Nanobody substitutions at a leucine-rich site on a Fic-like C-terminal domain

One glutamate stands out at this site, a negative charge on a loop beside a helical surface rich in leucine and valine. It belongs to the target, a Filamentation induced by cAMP protein Fic-like C-terminal domain-containing protein from Gammaproteobacteria, and the binder is a nanobody. Nothing here has been measured: the structures and all effects on binding are a model's predictions.

The target sequence, possibly one domain of the protein, is: MTFPSSQVVTPQVTPQVTPQVGELVKVLDKEMNRQEMQDKLNLSDREHFRLNYLKPALDLELVEMTIPDKPNSSLQKYRLTVLGKQLRSKL

The starting nanobody is: QVQLVETGGGLVQPGGSLRLSCTASGFTIIFYLLTWYRQAPGKQRELVAVILVEYGVTNYTDSVRGRFTISRDNTKNMVYLQMNSLKPEDTAVYYCNVKGNESWGQGTQVTVSS

Backbone model:
């Protein structure tokens, strides 16, 4: 696994398309809640999923919330953005 | 030193074209989500176009879709914004930035006027 941190001179860590982010983009073929995504990826640890899959994908604007005004809603689902769909077609 | 420099702005007539350049130094741009923004006088800075540089995947705000094209040249560590069919409402200072960077360059002025 290659990360850009060894080649980047910035004041802060920036998100990157890791293999983990790529796997989320590949499985997200419809709107899914958090548990559905974790099930598709065979991941049981919610915090691991959030930090290594979901948050980077959201920060890269590859994934978006369906209810952005209520980020903690129990009805929240996620889907690929236009960028995310384009990336999926190239993976 | 991390830096993004915008160039290529100018004065053009409606219907004209310009190509803006975003040059990165101190880091490798290919690994980033890069966005062009613009700020017209008296308005908030708004998103224009975005590119995930490594993969060349792009998106645009509705008002420029079909007229503007974002592209890159990874050998020069640069991203471009080709602006065609320019309108007076495209007049603004244009900035580029990468996701996660809070410093802004000076931008480049685009003025569309008869």
């Amino acid at each position: 696994m290659t990360f850009p941190s060894s080649q980047v001179v910035t004041p802060q860590v920036t998100p990157q398309v890791t293999p983990q982010v790529g796997e989320l983009v590949k499985v997200l073929d419809k709107e899914m809640n958090r548990q559905e995504m974790q099930d598709k990826l065979n991941l049981s640890d919610r915090e691991h999923f959030r930090l290594n899959y979901l948050k980077p994908a959201l920060d890269l604007e590859l994934v978006e919330m369906t209810i952005p005004d209520k980020p903690n809603s129990s009805l929240q689902k996620y889907r690929l953005t236009v960028l995310g769909k384009q990336l999926r077609s190239k993976l | 030193q991390v830096q993004l420099v915008e160039t290529g702005g100018g004065l053009v007539q409606p219907g004209g074209s310009l190509r803006l350049s975003c040059t990165a130094s101190g880091f490798t741009i290919i690994f980033y989500l890069l966005t062009w923004y613009r700020q017209a006088p008296g308005k908030q800075r708004e998103l224009v176009a975005v590119i995930l540089v490594e993969y060349g995947v792009t998106n645009y705000t509705d008002s420029v879709r079909g007229r503007f094209t974002i592209s890159r040249d990874n050998t020069k560590n640069m991203v471009y914004l080709q602006m065609n069919s320019l309108k007076p409402e495209d007049t603004a200072v244009y900035y580029c930035n990468v996701k996660g960077n809070e410093s802004w360059g000076q931008g480049t002025q685009v003025t569309v006027s008869s």

Residues are numbered sequentially along each chain, without an antibody numbering scheme. Initially, the binder's K99 in CDR3 forms a salt bridge with the glutamate, target E61, and L33 in CDR1 lies against target L60 and E61. CDR2 covers the helix bearing target L83, Q86 and L87, while framework V2 meets target V9 and T10. Each candidate carries substitutions in the binder and is compared with the template, the best design up to that point.

Y55V is computed to be about neutral, and the template stays. The CDR2 tyrosine touches target V17 and L87 and makes a backbone hydrogen bond to K90. Valine keeps V17 and the bond but loses L87, which the binder's V57 picks up. The ring thus seems dispensable when a neighbor can cover that leucine.

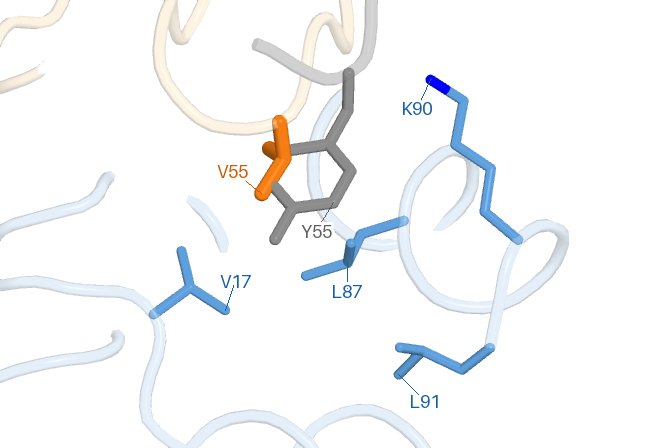
Y55V is shown with target V17, L87, K90 and L91, with the old side chain gray, the new one orange and target residues blue. Only one of the repeated predictions is pictured each time, with dashes for its possible hydrogen bonds; the text counts only contacts that most of the models share.

F27Y+Y55N+N101F is far inferior by the score and yields no reliable binding pose. In the template, F27 and N101 only graze target V9 and P11, respectively. Asparagine at 55 would bring a polar amide to the nonpolar target V17 and L87, a plausible cost that cannot be separated from the other two changes.

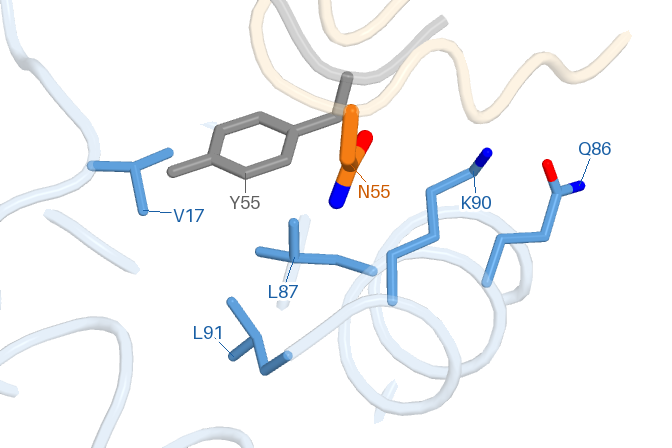
Y55N, laid onto the earlier pose, is shown with target V17, L87 and K90.

F31K+Y32R+L34M is computed to be favorable and becomes the template. The two CDR1 aromatics had only brushed the target. In a shifted pose, K31 rests against target Q16 and pairs backbone to backbone with V17, while R32 hydrogen-bonds to T14 and the backbone of P11. Long, flexible polar side chains appear to suit this loop and its available hydrogen-bonding groups. Position 34 makes no lasting contact before or after, and no single substitution can be credited.

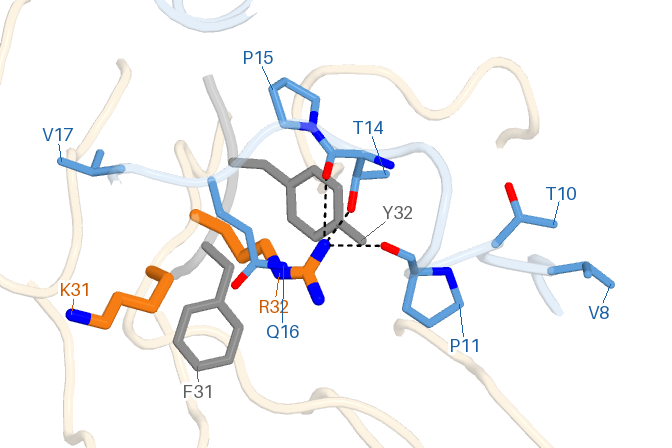
Y32R and F31K are shown with target P11, T14, Q16 and V17.

K31R+Y55H+K99R proves inferior by the score and is set aside. The pose moves, and R31 adds a hydrogen bond to target Q16. However, H55 loses the tyrosine's contact and backbone bond with target K90, and R99 keeps the E61 salt bridge but leaves D59. These losses may outweigh the new bond.

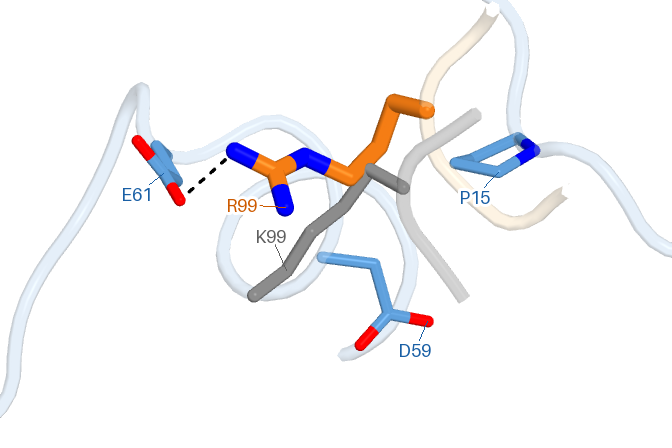
K99R is shown with target P15, D59 and E61.

For L33Y+K99I+N101V, the computed effect is strongly unfavorable, and the model cannot place the binder with confidence. Isoleucine cannot reproduce the salt bridge from K99 to target E61, and tyrosine may be too large where L33 meets target L60 and L83. Either could contribute, as could the change beside target V9 at position 101.

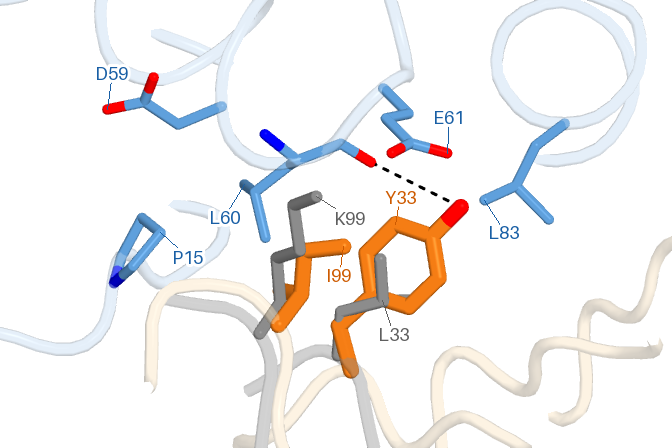
L33Y and K99I are shown with target L60, E61 and L83.

Y55R alone is far inferior by the score, leaving no dependable pose. The template's tyrosine lies among target L87, K90 and L91. Arginine would put a positive charge beside two leucines and a lysine, which probably explains why it fares so much worse than the nonpolar valine did earlier.

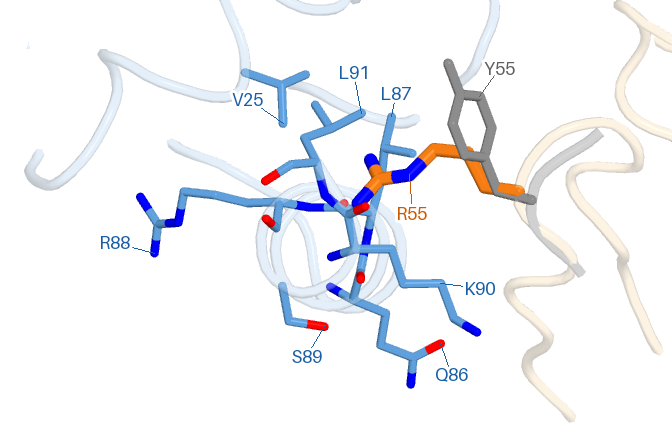
Y55R, laid onto the earlier pose, is shown with target L87, K90 and L91.

E54L is computed to be favorable and is carried forward. Neither glutamate nor leucine at this CDR2 position holds a persistent contact with the target, although the binder's L52 now reaches target L62. The benefit may be indirect, through the shape of the loop, but the contacts do not establish a cause.

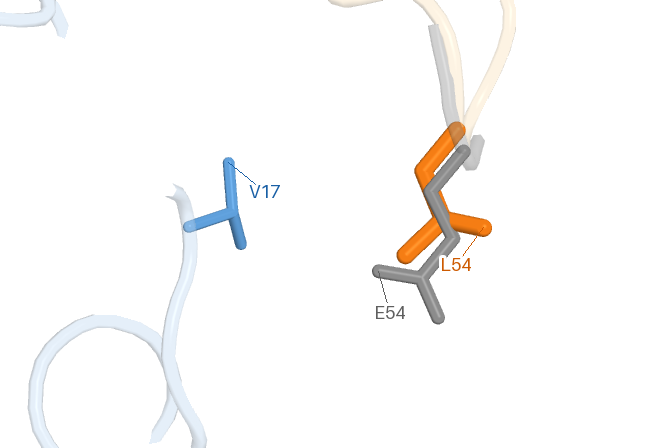
E54L is shown with target V17.

With K31F+V57H+V98Y, the score is far inferior and no credible pose emerges. Position 31, which lies against target Q16, reverts to phenylalanine. Two compact valines also become rings, at 57 against target L83, Q86 and K90 and at 98 against V9. Crowding is a possible explanation.

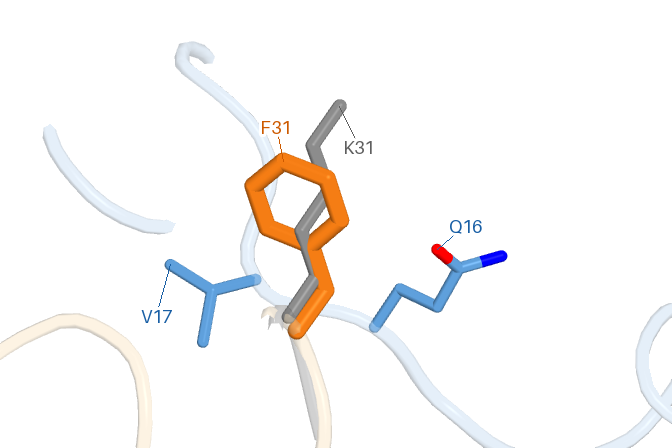
K31F, laid onto the earlier pose, is shown with target Q16 and V17.

V57L+T58R+S103N is computed to be highly unfavorable. The pose shifts, L57 trades target L83 for L87, and R58 lacks the backbone hydrogen bond that T58 makes to target Q86. Position 103 stays peripheral. The binder also loses contacts from V50 to target L83 and from F27 and R32 to P11, suggesting that the disturbance spreads across the interface.

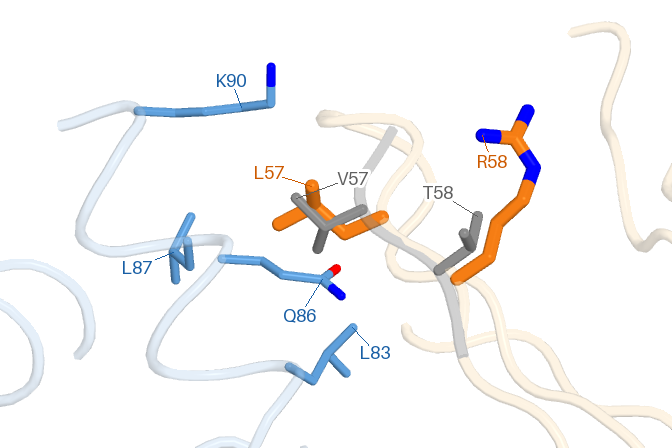
V57L and T58R are shown with target L83, Q86, L87 and K90.

N101S leaves the score essentially level, so the template keeps asparagine. Both small polar residues rest against target V9, and the amide seems to offer nothing here that serine cannot.

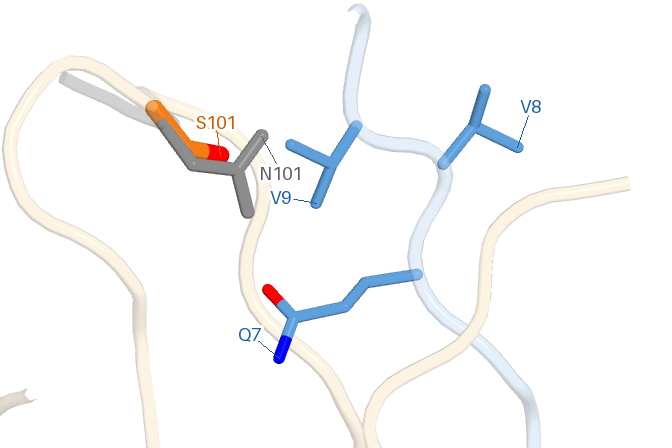
N101S is shown with target Q7, V8 and V9.

R32P+N59Q+K99R is computed to be very unfavorable, with no trustworthy pose. Proline cannot donate the hydrogen bonds that R32 makes to target P11 and T14, and it constrains the CDR1 backbone. This seems the likeliest cause, since N59 only skims target V82 and L83 and R99 retained the E61 salt bridge in an earlier candidate.

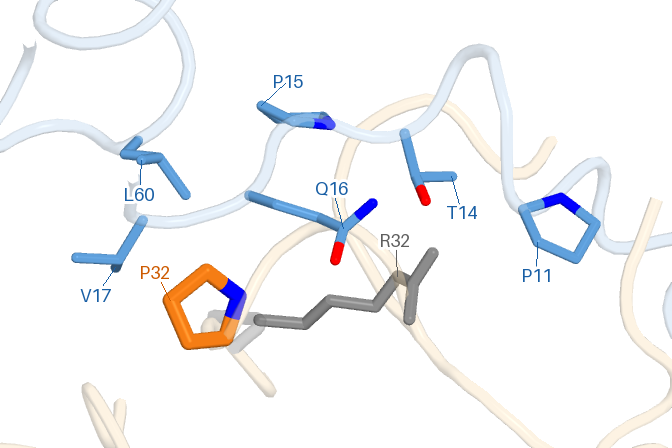
R32P, laid onto the earlier pose, is shown with target P11, T14 and Q16.

By the score, K31H+R32Q+L52F is far inferior, and its placement is unresolved. It shortens both basic CDR1 side chains that face target Q16, and glutamine may not reach the partners of R32. It also puts a ring where L52 fits among target V17, L62 and L87. Lost bonds and excess bulk could both matter.

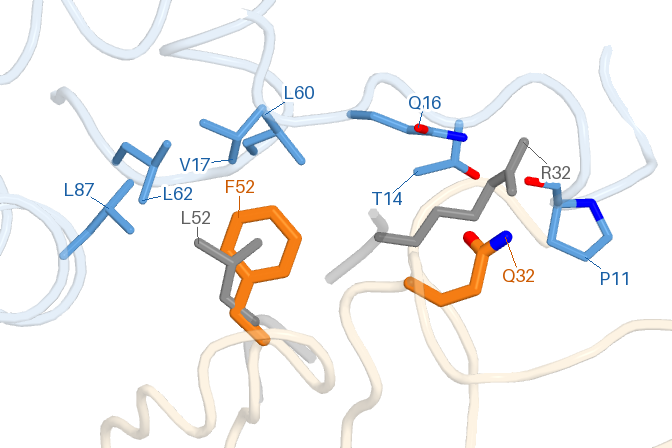
L52F and R32Q are shown with target P11, T14, V17, L62 and L87.

L33G by itself is computed to be strongly unfavorable, and the binder no longer docks reliably. Glycine removes the side chain lying against target L60 and E61 and makes the backbone more flexible. This single change suggests that the leucine is an important hydrophobic anchor.

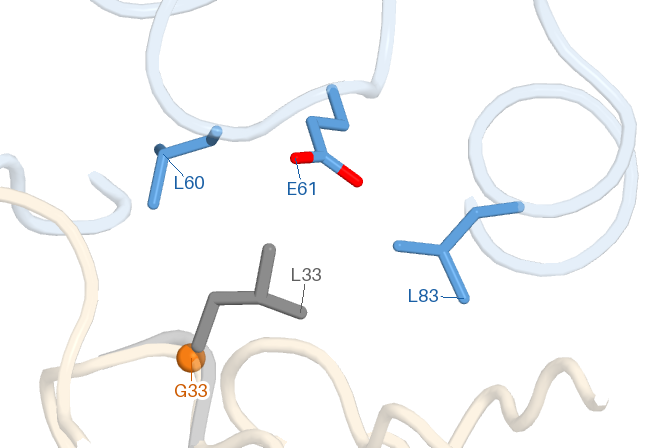
L33G, laid onto the earlier pose, is shown with target L60, E61 and L83.

F27V+V98Q+K99L scores as far inferior. In the displaced pose, V27 loses the phenylalanine's hold on target V9 and P11, Q98 leaves V9, and L99 merely grazes E61, with no salt bridge. The binder's T58 also loses its bond to target Q86. Both nonpolar contact and charge pairing are given up, so the cost cannot be assigned to one.

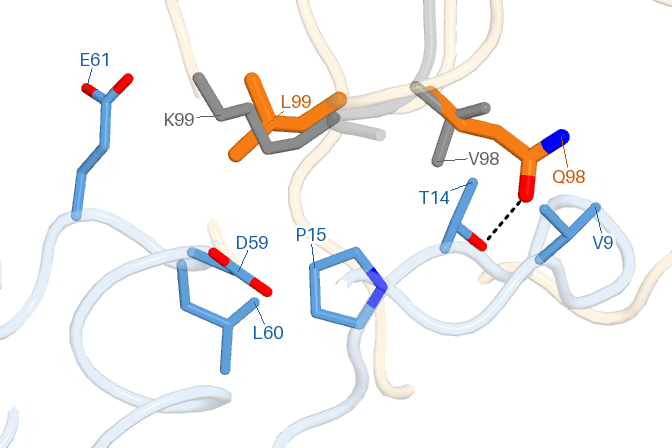
K99L and V98Q are shown with target V9, T14, D59 and E61.

The computed effect of L33V+K99G+S103G is very unfavorable, and no pose is secure. Valine shortens the side chain against target L60, while glycine at 99 removes the partner of E61. S103 has only marginal contact with target Q7 and V8, so the first two changes are the likelier causes.

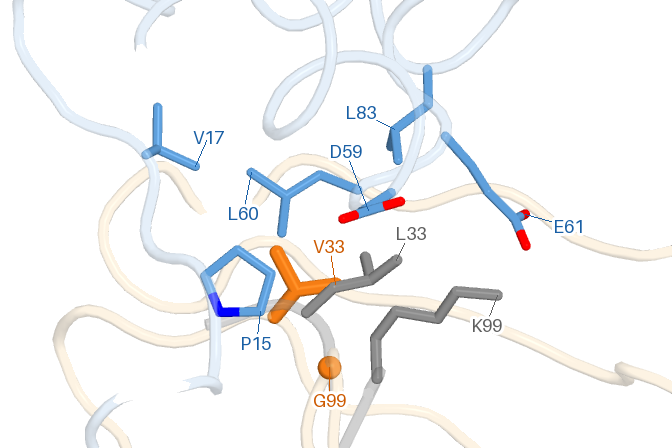
K99G and L33V are shown with target D59, L60 and E61.

V57Y+N59D+K99Y is far inferior by the score and gives no convincing complex. Tyrosine at 99 offers no positive charge to target E61, and tyrosine at 57 may crowd the helix at Q86 and K90. Aspartate adds a charge near the nonpolar target V82 and L83. Their separate effects are unknown.

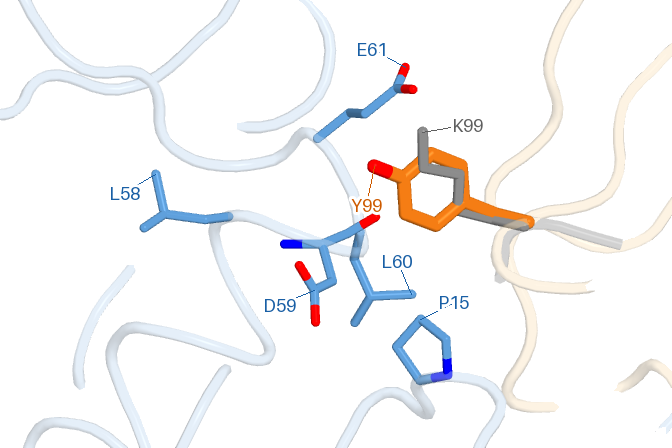
K99Y, laid onto the earlier pose, is shown with target D59, L60 and E61.

K31L+L52Y+N101V is computed to be markedly unfavorable, with the pose left uncertain. Leucine removes the charge next to target Q16, and valine replaces the polar residue by V9. Tyrosine at 52, like phenylalanine before it, may be too bulky for the space among target V17, L62 and L87, though neither ring is tried alone.

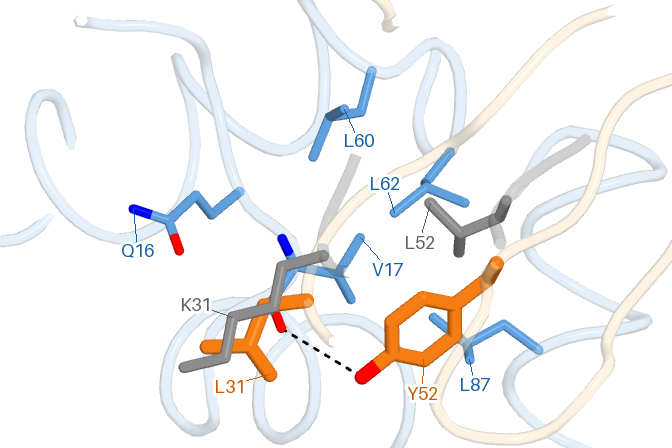
L52Y and K31L are shown with target Q16, V17, L62 and L87.

I30R+K31R+L52V is superior by the score and becomes the template. Position 30 has no stable contact with either side chain, and R31 preserves the lysine's interactions with target Q16 and V17. The smaller V52 exchanges its predecessor's partners for target L83, while V57 moves from L83 to L87 and S103 gains a backbone hydrogen bond to target Q7. This rearrangement may underlie the gain. K31R also appeared in an inferior candidate, so its own contribution is unclear.

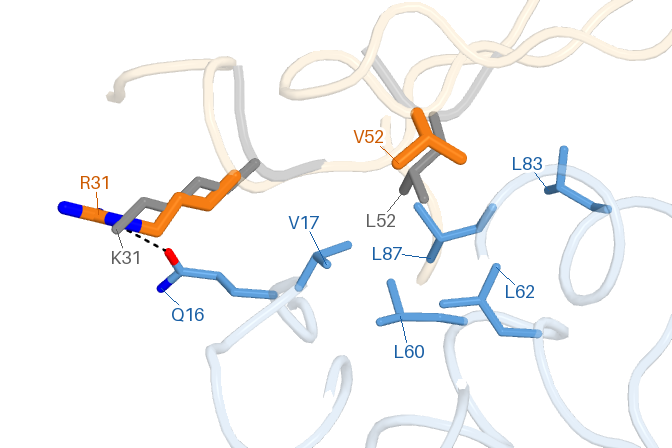
K31R and L52V are shown with target Q16, V17, L83 and L87.

This design is the best overall. It differs from the start by I30R+F31R+Y32R+L34M+L52V+E54L, is far superior to it by the score, and has a confidently predicted interface.

Its sequence is: QVQLVETGGGLVQPGGSLRLSCTASGFTIRRRLMTWYRQAPGKQRELVAVIVVLYGVTNYTDSVRGRFTISRDNTKNMVYLQMNSLKPEDTAVYYCNVKGNESWGQGTQVTVSS

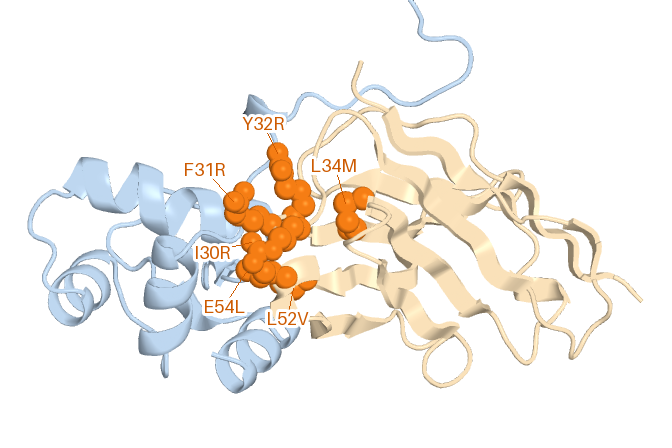
The whole final complex is shown with the target pale blue, the binder pale orange and the side chains that differ from the start as orange spheres.

The predictions favor a binder that combines a few polar anchors with nonpolar side chains of suitable size. In CDR1, they favor long basic residues at 31 and 32 for the target loop from P11 to V17, leucine at 33 against target L60, and retention of F27 against target V9 and P11. Lysine at 99 supplies the salt bridge to target E61. Every candidate replacing it is inferior, although each has other substitutions too.

Against the target helix from L83 to K90, the predictions favor compact aliphatic residues at 50, 52 and 57, tyrosine or valine at 55, and a preserved backbone bond from T58 to target Q86. Leucine is preferred to glutamate at 54 despite lacking direct contact, and either asparagine or serine serves at 101. The clearest things to avoid are glycine at 33 and arginine at 55. On the weaker evidence of combined substitutions, the predictions also disfavor rings at 52 and 57 and loss of positive charge at 31, 32 or 99.